Scientist: The target is a bacterial prophage protein, possibly just one domain of it, and the design is a 94-residue minibinder.

Target sequence: MKSIELTPLQPKRNQLAAVACKIFGHKYRLTKRYQSHLKEFECTHCKKQYTLDGYGHYTPLTPKMRRINEVYENFYITKMSRTS

Starting design: SSSSSSSADAEVLQAFQQAIATIAALFLADDDAADDAADADDAADDEAPPGFLAQMYLNYLQMIYDMFRDMVDDEEVIAEGEAILEMYRRRILG

Here is the predicted structure of the unmutated complex.
């Protein structure tokens, strides 16, 4: 039974969740879907953001990775305007 | 007089070149803060072989090239796009 409504005594629970994620792995929730089929995720426990790399592995959604997703999306939109 | 189809392929080539250059520049840039913060969670694992990051970027370039190939019919434009891809692949591989 989860009773997270009782009292928020530990304001740094995301830090504890991050340690748990390192031990037990992340649980990903879809947060953004691009037209280009790229996806961005968030770990439901530690709230870190992720995206898929070109091999289908989760990789942290750094500013570099977000920029890559945006560049890819922009080029995909160009493709759709020509092929549709 | 020229048709719009040849001009449209040239515009796609320029967009392709710009996309490829941007992604390659992201790989070659030395970002000290963003990459460091994200990598801390994986420090205990040696999950990536040498050059894994470079190959990940090359795969993104390939994905964009595949879309580019889908958009253009002009063989000269295709050859230029391949040359651009190969130039940046070499820069990434070092």

How does the binder sit?

Colleague: Its first and third helices lie against a largely helical stretch of the target. From helix 1, binder A15 and F16 meet target F75, while binder T22, I23 and L26 cover target V71, I68 and R67. Helix 3 runs from the target's D53 to Y55 loop, past I68, Y72 and F75, to K79 and R82. All structures and outcomes here are computed, with no experimental support.

Scientist: The first step mutates the binder with Q17E, M56I and I78L. What happens?

Colleague: Predicted binding is about the same, so the start remains the working design. Binder I56 rests against target D53 as methionine did, and the other two positions make no lasting target contact. Binder Y60 gains a hydrogen bond to target N69, without evident benefit.

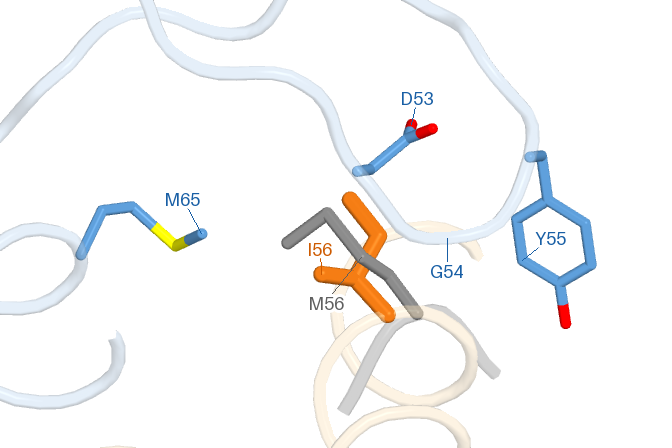
M56I beside target D53, G54, Y55 and M65, with the old side chain gray, the new one orange and target residues blue. Each close-up shows one of several predicted models, with close polar atoms joined by dashes; the text follows the consensus of the predictions, so the two can differ.

Scientist: What about S4A with Y60F?

Colleague: The predicted effect is positive, and both mutations carry forward. Binder position 4 is off the interface, while F60 keeps tyrosine's contacts with target M65 and I68. Dropping the hydroxyl may suit these nonpolar neighbours, though the two mutations aren't tested separately.

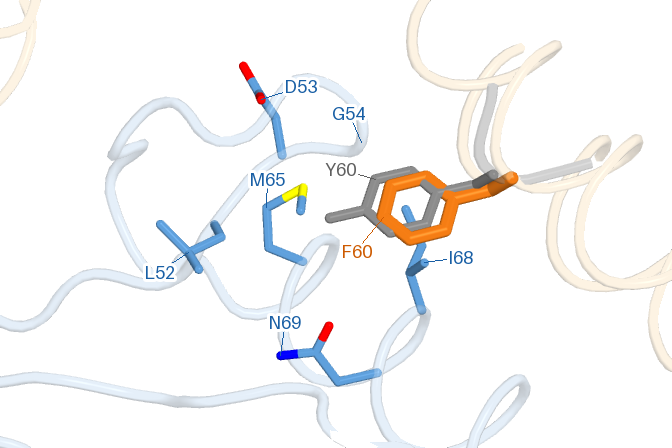
Y60F among target L52, M65, I68 and N69.

Scientist: And A8Y, L26V, A34I and F60Q?

Colleague: Computed binding goes down sharply. Binder Q60 retains target I68 but loses M65, and binder V26 touches target K64, R67 and I68 without the backbone hydrogen bond to K64. Binder Y8 leans on target R82, which loses its bonds to binder positions 8 and 9. I34 makes no steady contact. Replacing a nonpolar ring with an amide is one plausible cost among several.

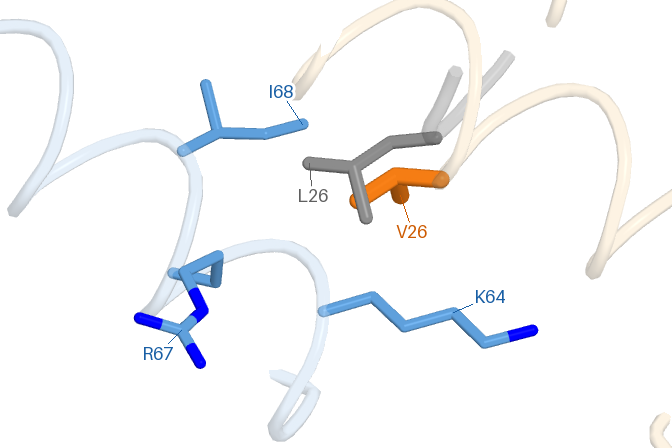
L26V next to target K64, R67 and I68.

Scientist: How do D30Y, F52R and M67L fare?

Colleague: They tie with the working design in silico and aren't kept. Binder L67 reaches target Y72, F75, Y76 and K79 just as methionine did, suggesting that either hydrophobic chain fits. Binder position 52 gives up target Y55 with no net penalty.

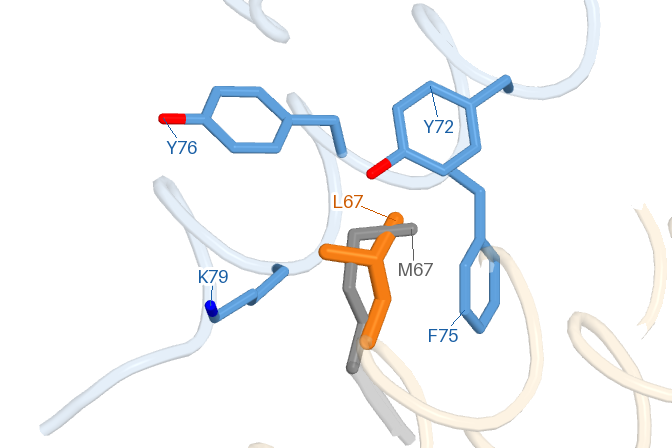
M67L against target Y72, F75, Y76 and K79.

Scientist: Next come D9E, P49Y and F52H.

Colleague: This step is predicted to improve binding, and all three join the working design. The contacts don't explain why. Binder E9 loses the salt bridge to target R82, H52 leaves target Y55 and only grazes D53, and binder Y49 has no stable partner.

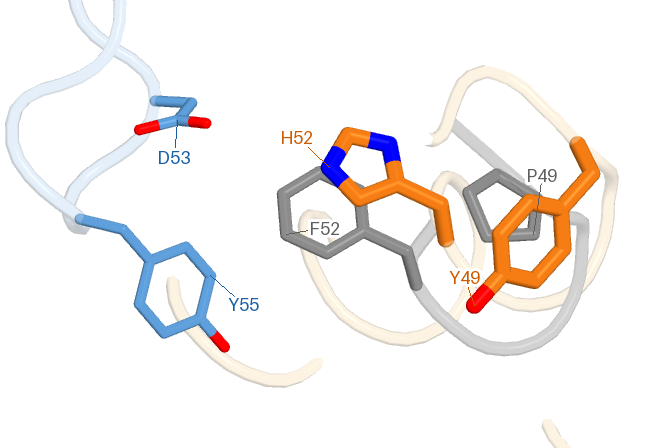
F52H and P49Y, with target D53 and Y55.

Scientist: What do D41M and Y57W do?

Colleague: Predicted binding is much weaker. Binder position 41 loses a faint contact with target K22. Binder W57 keeps target I68 and adds K64, so touching more is no guarantee of a gain. The larger ring may fit poorly there.

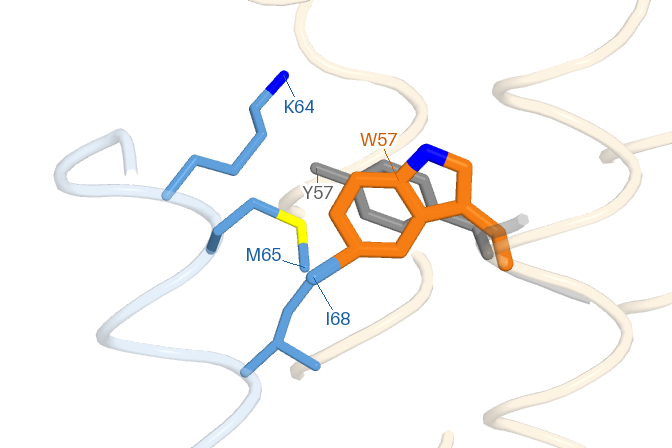
Y57W near target K64, M65 and I68.

Scientist: And E11A together with F68I?

Colleague: The predicted effect is strongly negative, and the binder can no longer be placed reliably. Beforehand, binder E11 only brushed target R82, whereas F68 lay against target F75. Losing that aromatic pairing seems the likelier cause, but the new contacts are unknown.

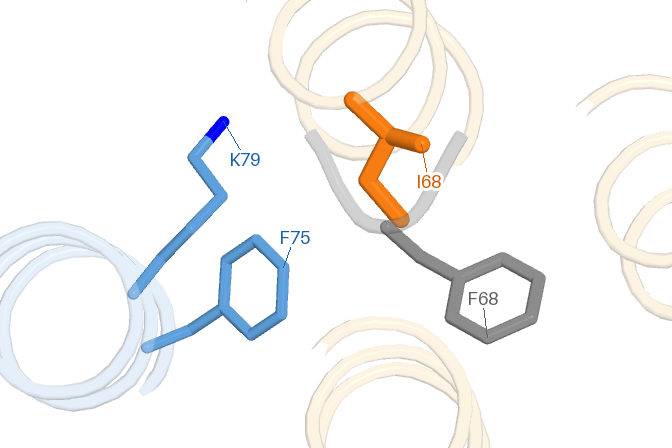
F68I with target F75 and K79.

Scientist: What follows from D46M and N59D?

Colleague: Computed binding holds level, so neither is kept. Binder M46 and D42 pick up target P60, while position 59 goes from resting on target Y55 to skimming it and G54. The gain and loss might offset each other.

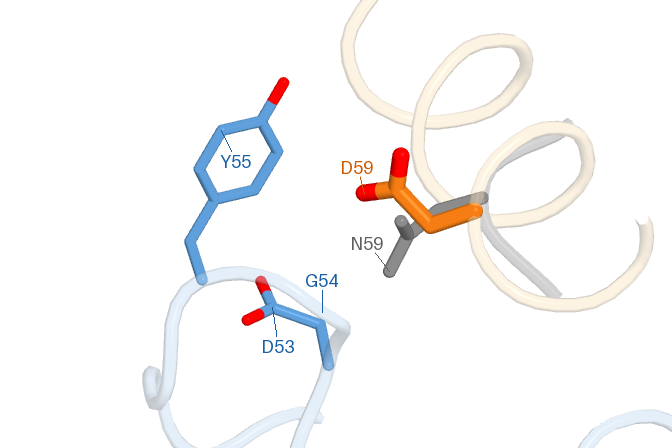
N59D beside target D53, G54 and Y55.

Scientist: How about F16W and D42Q?

Colleague: The pair underperforms in silico. Binder W16 still meets target F75, but neighbouring A15 no longer does, perhaps because the bulkier ring shifts the fit. Binder position 42 also trades target K48 for a glancing contact with P60.

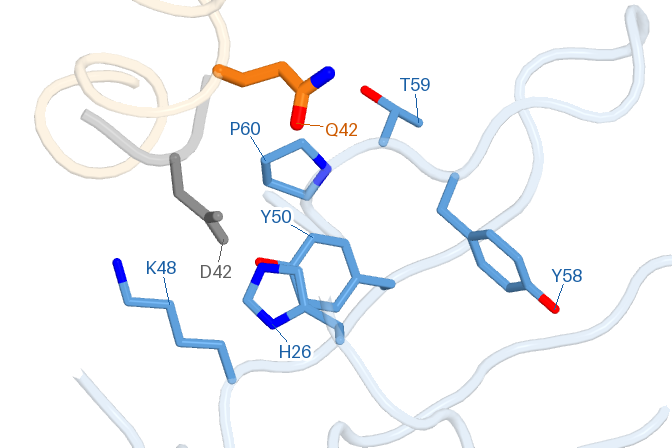
D42Q with target K48, Y50 and P60.

Scientist: Then A8K, D31M and A43R?

Colleague: They are predicted to impair binding severely. Binder position 8 loses its backbone hydrogen bond to target R82, and position 43 leaves target P60; M31 has no steady contact. Target K64 gains a salt bridge with binder D30 but loses its bonds to the backbone of binder L26 and A29, which may be a poor exchange.

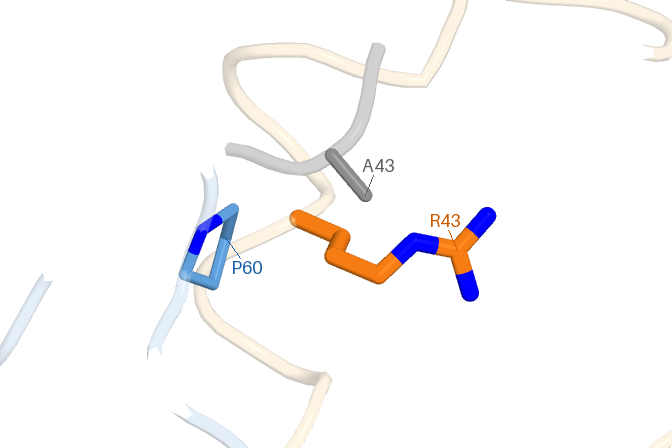
A43R and target P60.

Scientist: What is the effect of D42I and D45V?

Colleague: Predicted binding hardly moves, and the working design stands. Binder position 42 switches from target K48 to T62, and position 45 loses a marginal contact with target Y58. Neither acidic side chain appears essential.

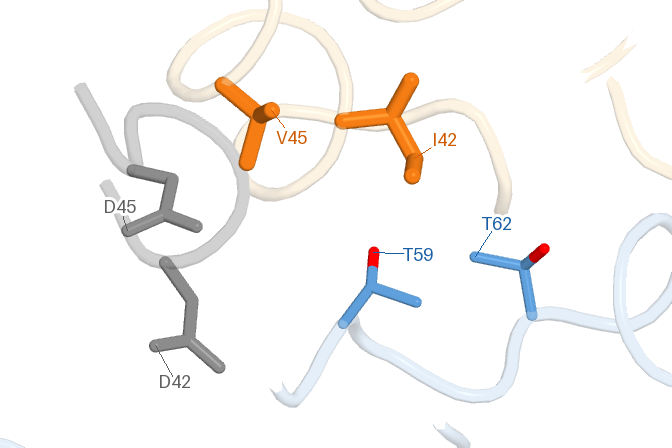
D42I and D45V near target T59 and T62, with the old binder superimposed on the new pose.

Scientist: And I23W with A29Q?

Colleague: Computed binding goes down a long way. Binder I23 spanned target I68 and V71, but tryptophan reaches only I68. Binder positions 26 and 29 both lose their backbone hydrogen bonds to target K64. The big ring may push this end of helix 1 out of place.

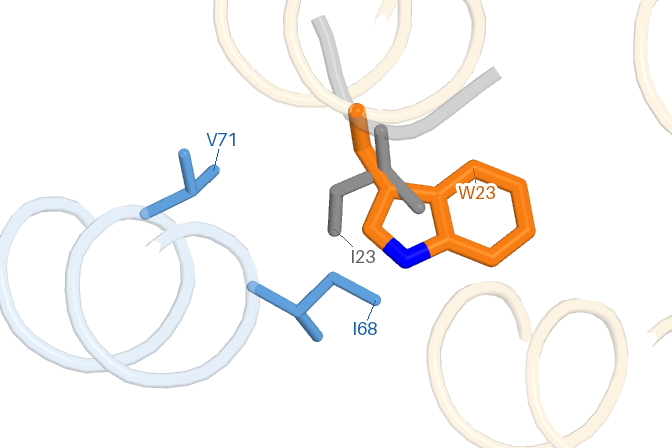
I23W beside target I68 and V71.

Scientist: What about F16E, A19G, F27S and D42Y?

Colleague: The variant underperforms heavily in silico, with no trustworthy bound arrangement. A charge replaces the binder ring that met target F75, glycine may loosen helix 1, and F27S removes hydrophobic bulk. Binder D42, which touched target K48, changes too, so the blame can't be assigned.

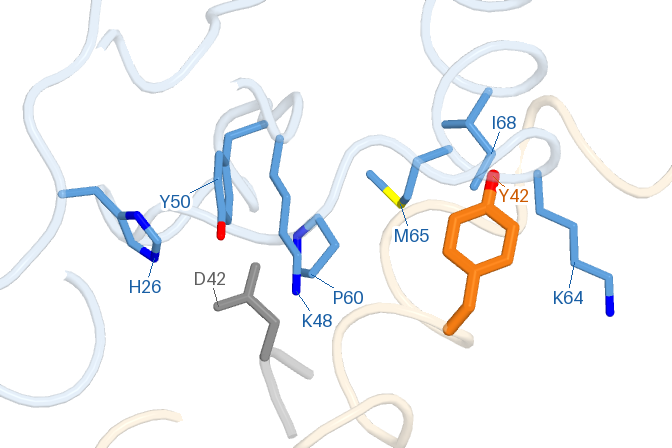
D42Y near target K48, Y50 and P60, with the variant superimposed on the earlier design's pose.

Scientist: Next are D36R, D42N, M56I and D73S.

Colleague: Predicted binding is stronger, and all four carry forward. Binder position 42 moves from target K48 to P60 and T62, while I56 keeps target D53 and M65. Binder R36 and S73 stay off the interface. Binder F60 gains target L38 and Y72, which may outweigh A29 losing its bond to target K64. M56I was also part of a neutral step, so it can't simply take the credit.

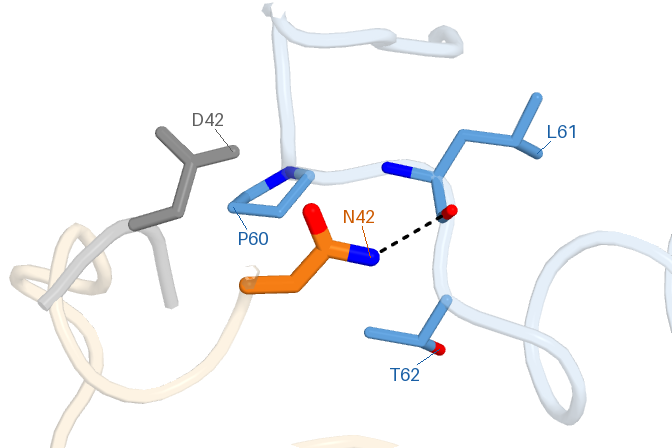
D42N by target P60, L61 and T62, with the old binder overlaid on the new pose.

Scientist: How do A15K, A21K, N42H and N59D compare?

Colleague: The predicted effect is neutral, and none is kept. Binder H42 contacts target K48 and P60 and hydrogen bonds to Y50, but binder D59 loosens from target Y55, and E11 loses a salt bridge to target R82. Binder K15 still meets target F75, while K21 has no partner.

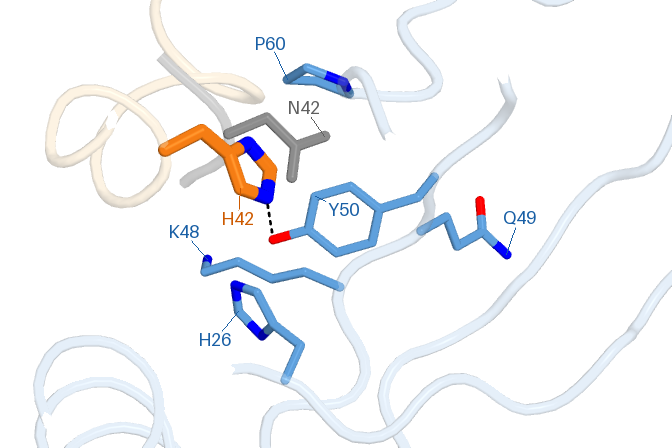
N42H among target K48, Y50 and P60, with the old binder overlaid on the new pose.

Scientist: And L26E plus F60N?

Colleague: Computed binding goes down. Binder E26 keeps the backbone bond to target K64 and forms a salt bridge with R67, but binder N60 loses target L38 and Y72, retaining only I68. As with glutamine earlier, an amide seems a poor substitute for the ring.

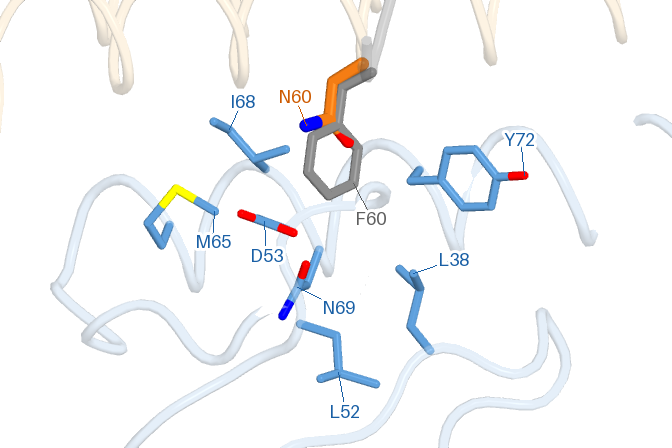
F60N among target L38, M65, I68 and Y72.

Scientist: What happens with F16W, L26Q and I56S?

Colleague: They are predicted to impair binding. Binder W16 stays on target F75, and Q26 adds target I68. Binder S56 leaves target D53 and M65 for Y55 and a hydrogen bond to the G54 backbone, while binder F60 loses target L38 and Y72. Lost hydrophobic packing may be responsible, though F16W also appeared in an earlier setback.

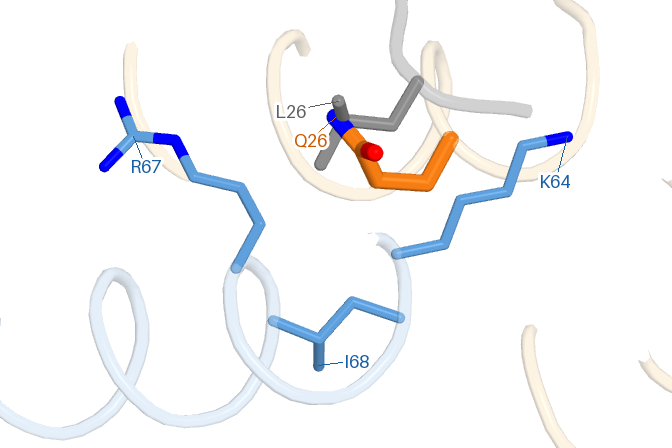
L26Q beside target K64, R67 and I68.

Scientist: What of S5Q and A15K?

Colleague: Computed binding is essentially unchanged, so the working design stays. Binder Q5 is off the interface, K15 only skims target F75, T78 and R82, and binder H52 gains a hydrogen bond to target D53. Lysine again seems tolerated where alanine met target F75.

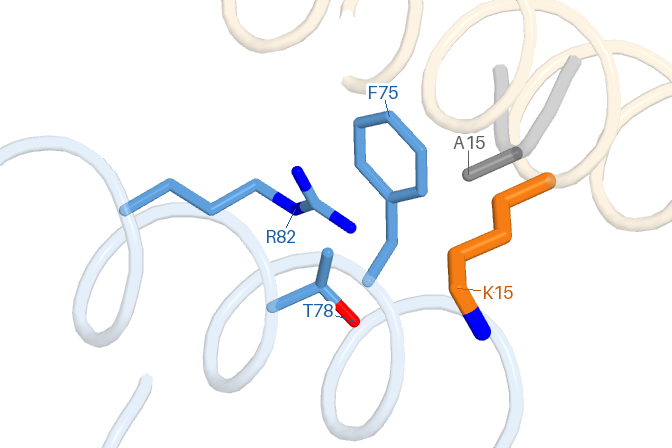
A15K near target F75, T78 and R82.

Scientist: And D39E, I64M and D70L?

Colleague: The predicted effect is negative. Binder E39 just grazes target T62, and M64 keeps target Y72 and F75. However, binder L70 cannot form aspartate's salt bridge with target K79, and binder F60 loses target Y72. Either loss could matter.

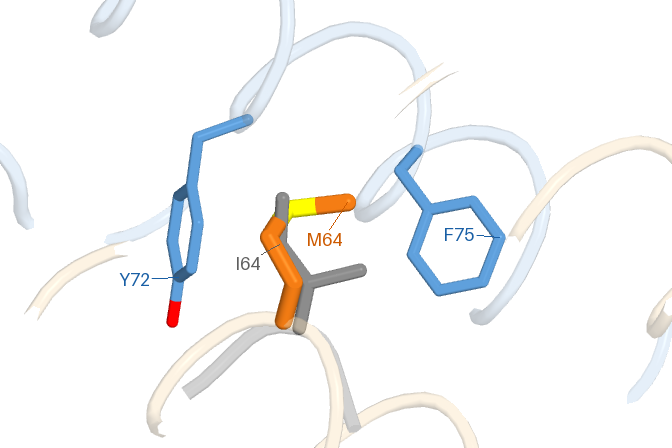
I64M against target Y72 and F75.

Scientist: Which design comes out best overall?

Colleague: The one carrying S4A, D9E, D36R, D42N, P49Y, F52H, M56I, Y60F and D73S. Its predicted binding is much stronger than the start's, and its interface is modelled with confidence.

Final design: SSSASSSAEAEVLQAFQQAIATIAALFLADDDAADRAADADNAADDEAYPGHLAQIYLNFLQMIYDMFRDMVSDEEVIAEGEAILEMYRRRILG

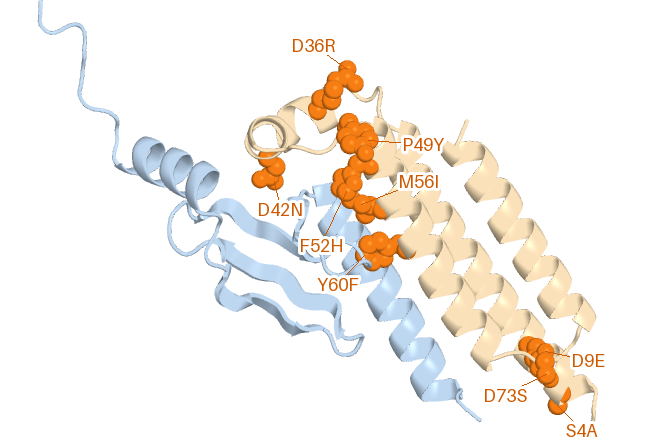
The final complex, with the target pale blue, the binder pale orange and side chains that differ from the start as orange spheres.

Scientist: So what does this target want from a binder?

Colleague: The predictions favor a closely fitted hydrophobic face over target I68, V71, Y72 and F75. On the binder, that means phenylalanines at 16 and 68 against target F75, and another at 60 reaching target L38, I68 and Y72. Binder I23, L26, Y57, M63, I64, M71 and methionine or leucine at 67 complete the face. At its edges, the favored design keeps a backbone hydrogen bond from binder L26 to target K64, and salt bridges from binder D70 and E11 to target K79 and R82 respectively. Binder positions 15, 42 and 52 accept more variety.

Because mutations came in groups, the cautions are inferences. The predictions disfavor tryptophan at binder 16, 23 or 57, amides at 60, removing the ring at 16 or 68, and losing the acid at 70. A new polar contact at the edge does not appear to make up for lost packing in the middle.